# Substitutions in a minibinder against a DUF4303 protein

Target, a DUF4303 domain-containing protein from Gammaproteobacteria: MFSEEKMEYCINKIEKALLEYFRSNLERLSDKEIDLIDIGVFPWHSKIEVSFYESGDSASLDDIAAWKLYDFSSMNEGHWNLGLDVAEDLSKEWDKSRDILPFLFDFSSAVTSDAVRAAIGEYKLSNNFCVQILDPDKPNSKNYCEW

Starting design, a 72-residue minibinder: MLTEKKEALIERYNDVMEQIPAPERDPVIERIGGPPGGHFSRTFAREAMADFSEEEIAEVLAEAQAVYEAAQ

All structures and binding changes described here were predicted by computation, and none was observed experimentally.

## The site

Binder helix 2 lay against an aromatic patch, target W44 and W94, and the target loop carrying P136 and D137. The binder's central loop then crossed target H45, K47, F42, I64 and D38, and the start of binder helix 3 met target D63 and A66. Each mutant was built on the best design so far, and its substitutions were carried forward only where stated.

## The helices flanking the central loop

The first mutant was E18W+R42Q+T43F. It was predicted to bind more weakly than the starting design. Binder E18 had rested on target P139, and binder R42 had only grazed target D63. Binder T43 had hydrogen-bonded to that aspartate through both backbone and side chain. The mutant could not be placed reliably, but the loss of the threonine hydroxyl was a plausible cost.

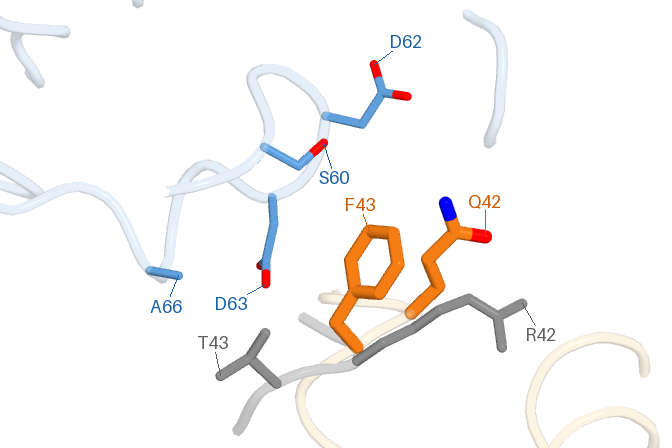
Binder T43F and R42Q near target D63 and A66, with old side chains gray, new ones orange and target residues blue. Each close-up shows one of several predicted models, with close polar atoms joined by dashes; the text counts only contacts that most of the models share.

Q19I+A22L was computed to be strongly affinity-lowering. Binder Q19, in helix 1, had no stable contact, whereas binder A22 nestled against target W44 and P136 and made a backbone hydrogen bond to target D137. No dependable complex emerged; leucine may have been too large for that close approach.

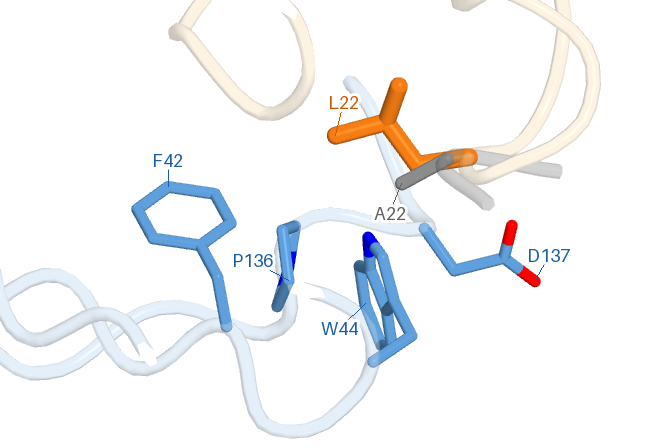
Binder A22L beside target W44, P136 and D137.

## The central loop and helix 1

The Q19N+G38N mutant was expected to bind less strongly. Binder G38 had skimmed target F42, K47, E49 and Y70. The new binding geometry was uncertain, so crowding by asparagine, or loss of a backbone shape that favors glycine, remained conjecture.

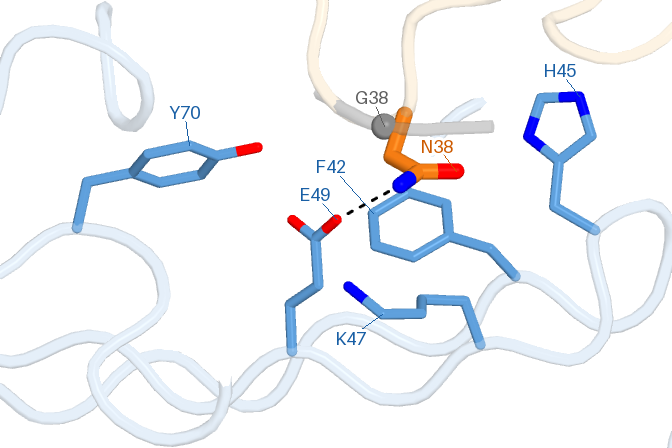
Binder G38N near target F42, K47, E49 and Y70.

What Q19M+G37S+G38P did to predicted binding was reduce it greatly. Both loop glycines had lightly touched the surface around target F42, K47 and E49. The mutant found no convincing placement, perhaps because serine and especially proline restricted how the loop could bend.

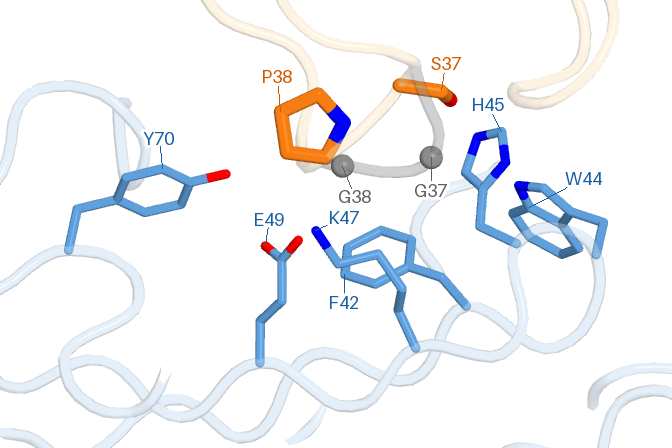
Binder G37S and G38P near target F42, H45, K47 and E49.

E18P+S41T, when placed in the starting design, shifted modelled binding very unfavorably. Binder E18 had leaned on target P139, and binder S41 had hydrogen-bonded to target D63; the new contacts could not be established. Proline could have distorted helix 1, while threonine kept a hydroxyl but added a methyl that might have crowded the loop.

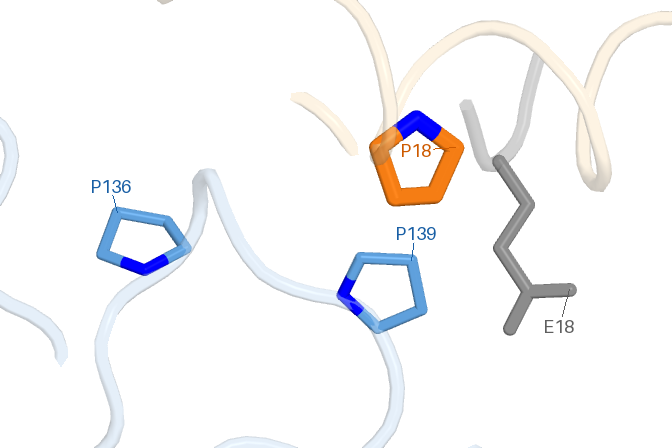
Binder E18P near target P136 and P139.

Against the target, E18D+P36A was predicted to perform far worse than the starting design. Binder P36 had lain against target H45, with a backbone hydrogen bond to target K47. Again there was no trustworthy complex. Alanine may have loosened the loop, and the shorter aspartate may have fallen short of target P139.

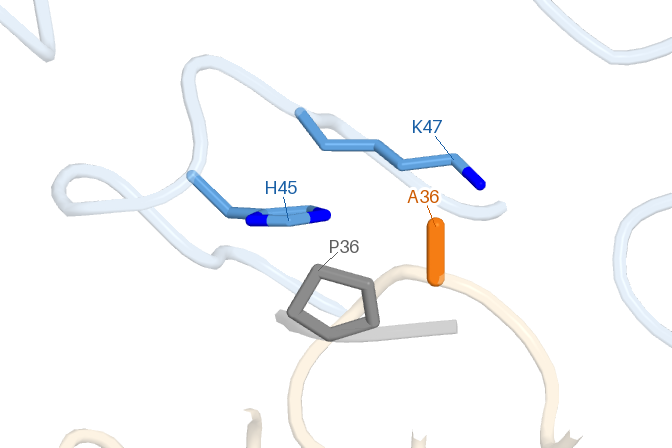
Binder P36A beside target H45 and K47.

## Helix 2, helix 3 and the loop between them

P23M+F44R was evaluated next. This binder was predicted to bind more strongly than the starting design, and it became the best design so far. Binder M23 touched target W44 and W94 as proline had, with a flexible nonpolar chain well suited to aromatic rings. Binder F44 had lacked a stable contact, but R44 lay against target A65 and hydrogen-bonded to its backbone. Either substitution could have supplied the gain, which came despite binder E18 loosening from target P139 and binder P36 losing its bond to target K47.

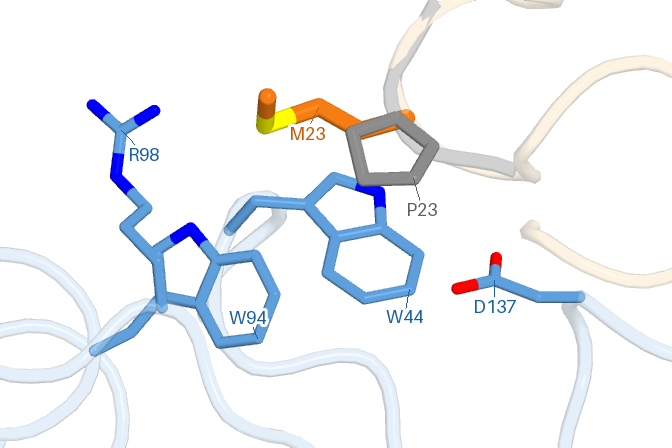
Binder P23M beside target W44 and W94.

G34L+A45T+R46N came out as affinity-enhancing in the prediction, and all three substitutions were kept. None of these loop and helix 3 positions touched the target consistently, before or after. Elsewhere, binder D26 gained a hydrogen bond to target W44, suggesting an indirect effect on how helix 2 sat.

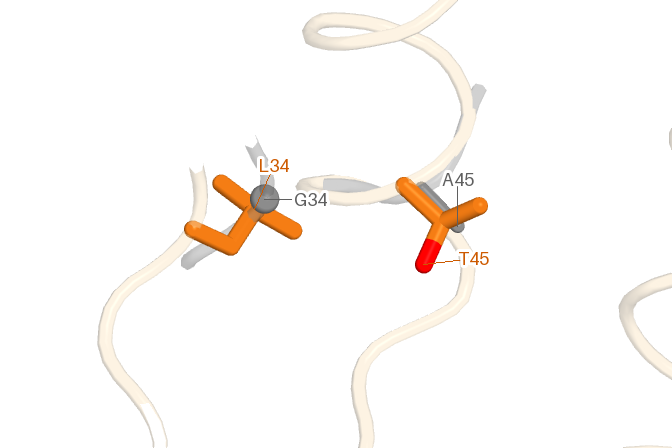
Binder G34L and A45T, with no target residue close enough to draw.

The M23P+P35F+H39Y mutant was expected to bind far less strongly than the best design so far. Binder P23 still met both target tryptophans, and position 35 stayed out of the interface. Binder Y39 kept histidine's hydrogen bond to target D38 and its packing against F42 and I64, while adding packing against target D38, G40 and P136. However, binder A22 shifted its packing from target P136 to D137, and binder R25 and D26 lost their bonds to target P136 and W44, respectively. The larger ring may have gained its contacts at the expense of helix 2.

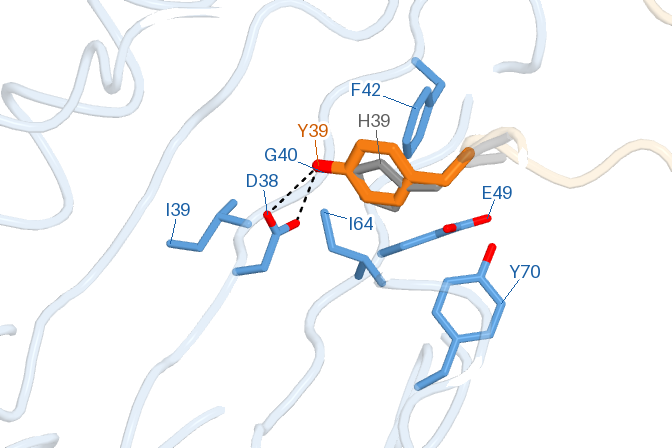
Binder H39Y among target D38, G40, F42 and I64.

The computed effect of E18A+G38N was to reduce binding sharply. Binder position 18 remained marginal. Where glycine had only brushed the surface, binder N38 pressed against target F42 and E49 and hydrogen-bonded to target H45 and E49. Binder P21 and M23 also reached target D137. In exchange, binder D26 switched from target W44 to H45, binder R25 lost its bond to target P136, and binder P36 left target H45. The new contacts apparently did not compensate for those displaced.

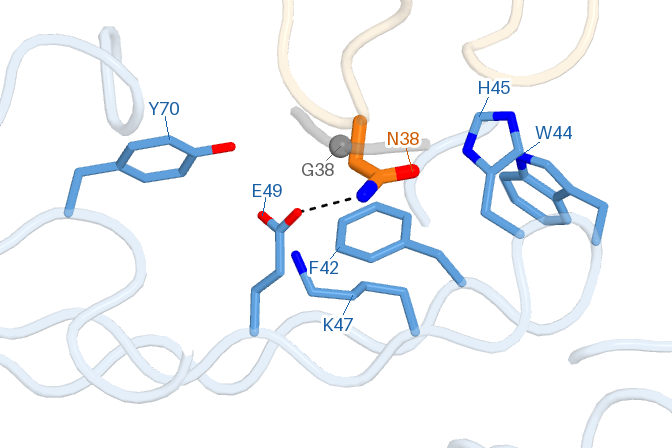
Binder G38N among target F42, H45 and E49.

S41F+R42H, when placed in the best design so far, moved predicted binding steeply downward. Binder S41 had hydrogen-bonded to target D63 and touched target A65, while binder R42 had contributed little contact. The mutant's position was unresolved, but phenylalanine had no hydroxyl to offer the aspartate and may have been too bulky.

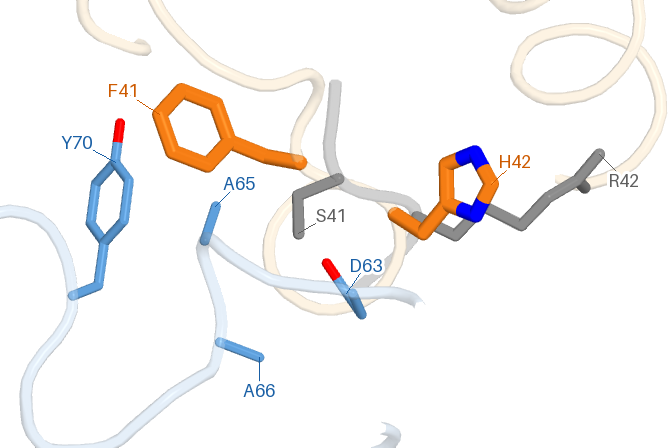
Binder S41F and R42H near target D63, A65 and A66.

Against the target, M23I+H39Q performed far worse in the model than the best design so far. Binder I23 kept target W44 but lost W94, consistent with the shorter reach of a branched side chain. Binder Q39 preserved histidine's contacts and added target Y70, while binder D26 again traded target W44 for H45. Either substitution could have been responsible.

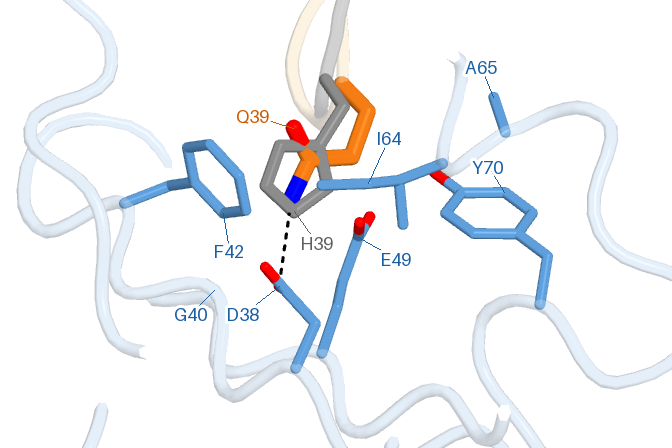
Binder H39Q among target D38, F42, I64 and Y70.

## The outer helices and the contacts at either end of the loop

E4P+A71L was then evaluated. This binder was predicted to bind more strongly than the best design so far, and it took that place. The positions lay in helices 1 and 4, without lasting target contacts in either design, so the interface did not explain the gain.

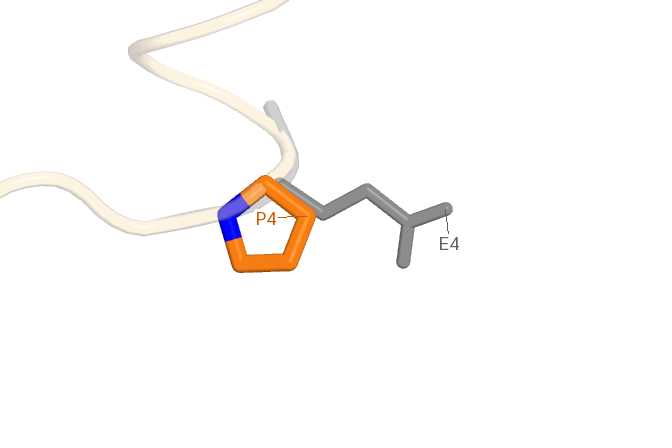
Binder E4P, with no target residue near enough to show.

R25S+S41K+T43W was computed to be severely affinity-lowering. It replaced binder side chains that had all made hydrogen bonds: R25 to the backbone of target P136, and S41 and T43 to target D63. No reliable arrangement was found. Serine probably lacked arginine's reach, and lysine and tryptophan may have fitted poorly where small hydroxyl-bearing residues had been.

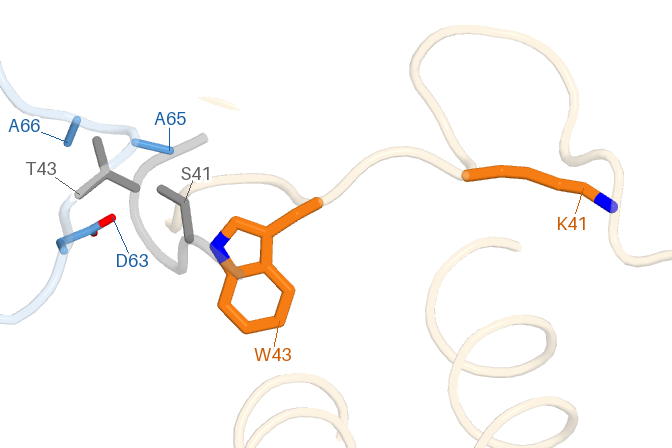
Binder T43W and S41K, laid onto the earlier design's pose, near target D63, A65 and A66.

The P4E+R44F mutant, which restored two starting residues, was expected to bind much less strongly. Binder position 4 remained away from the interface. Binder F44 still touched target A65 but could not reproduce arginine's hydrogen bond to its backbone. This supported a role for that bond, although the loss of P4 could also have mattered.

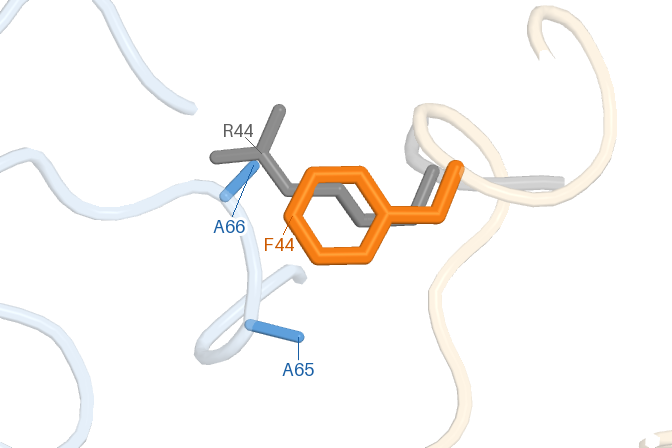
Binder R44F beside target A65 and A66.

What E18Q+A22P did to modelled binding was weaken it greatly. Binder Q18, like glutamate, hardly reached target P139. Binder P22 sat against target W44, P136 and D137, but the backbone hydrogen bond to D137 vanished, plausibly because proline has no amide hydrogen. Binder R25 and D26 also lost their bonds to the target.

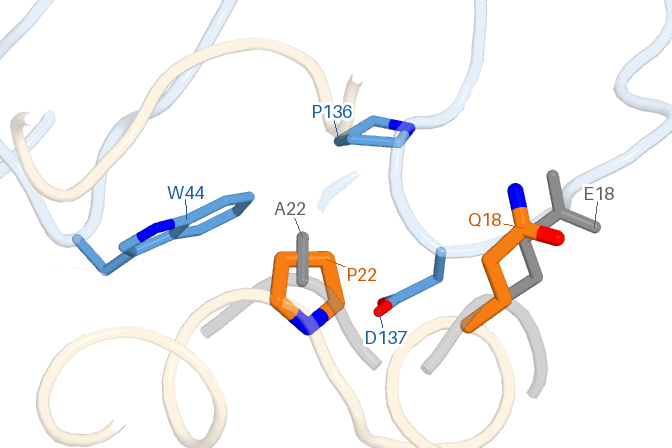
Binder A22P and E18Q near target W44, P136 and D137.

## The whole interface

The best design overall carried E4P+P23M+G34L+F44R+A45T+R46N+A71L. It was predicted to bind far better than the start, with a confidently modelled interface.

Final sequence: MLTPKKEALIERYNDVMEQIPAMERDPVIERIGLPPGGHFSRTRTNEAMADFSEEEIAEVLAEAQAVYEALQ

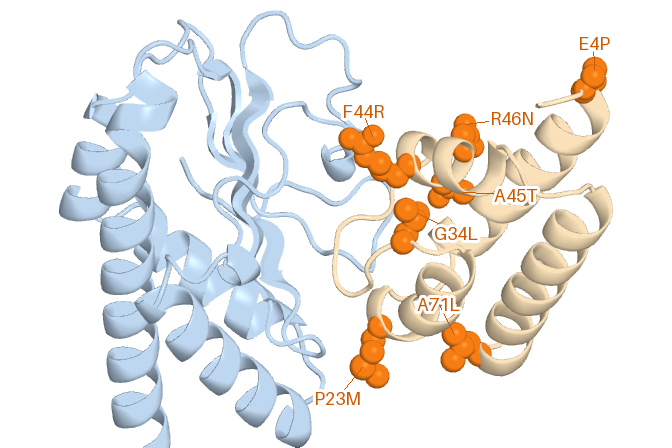
The final complex, with the target pale blue, the binder pale orange and side chains that differ from the start as orange spheres.

Because every mutant combined substitutions, the preferences at single positions were inferences. In binder helix 2, the predictions favored a small residue with a free backbone amide at 22, and a long, flexible nonpolar one at 23 spanning target W44 and W94. They also favored binder R25 reaching the backbone of target P136, and binder D26 bonding to target W44.

In the binder loop, they favored P36 against target H45, glycines at 37 and 38, and histidine at 39 among target D38, F42 and I64. Around the start of helix 3, they favored small hydroxyl-bearing residues at 41 and 43 for target D63, and arginine at 44 for the backbone of target A65. Positions outside the interface also yielded predicted gains.

The predictions argued against bulk at binder positions 22, 38, 41 and 43, against proline at 22 or 38, and against extra loop contacts that came with the loss of helix 2's hydrogen bonds to target W44 and P136.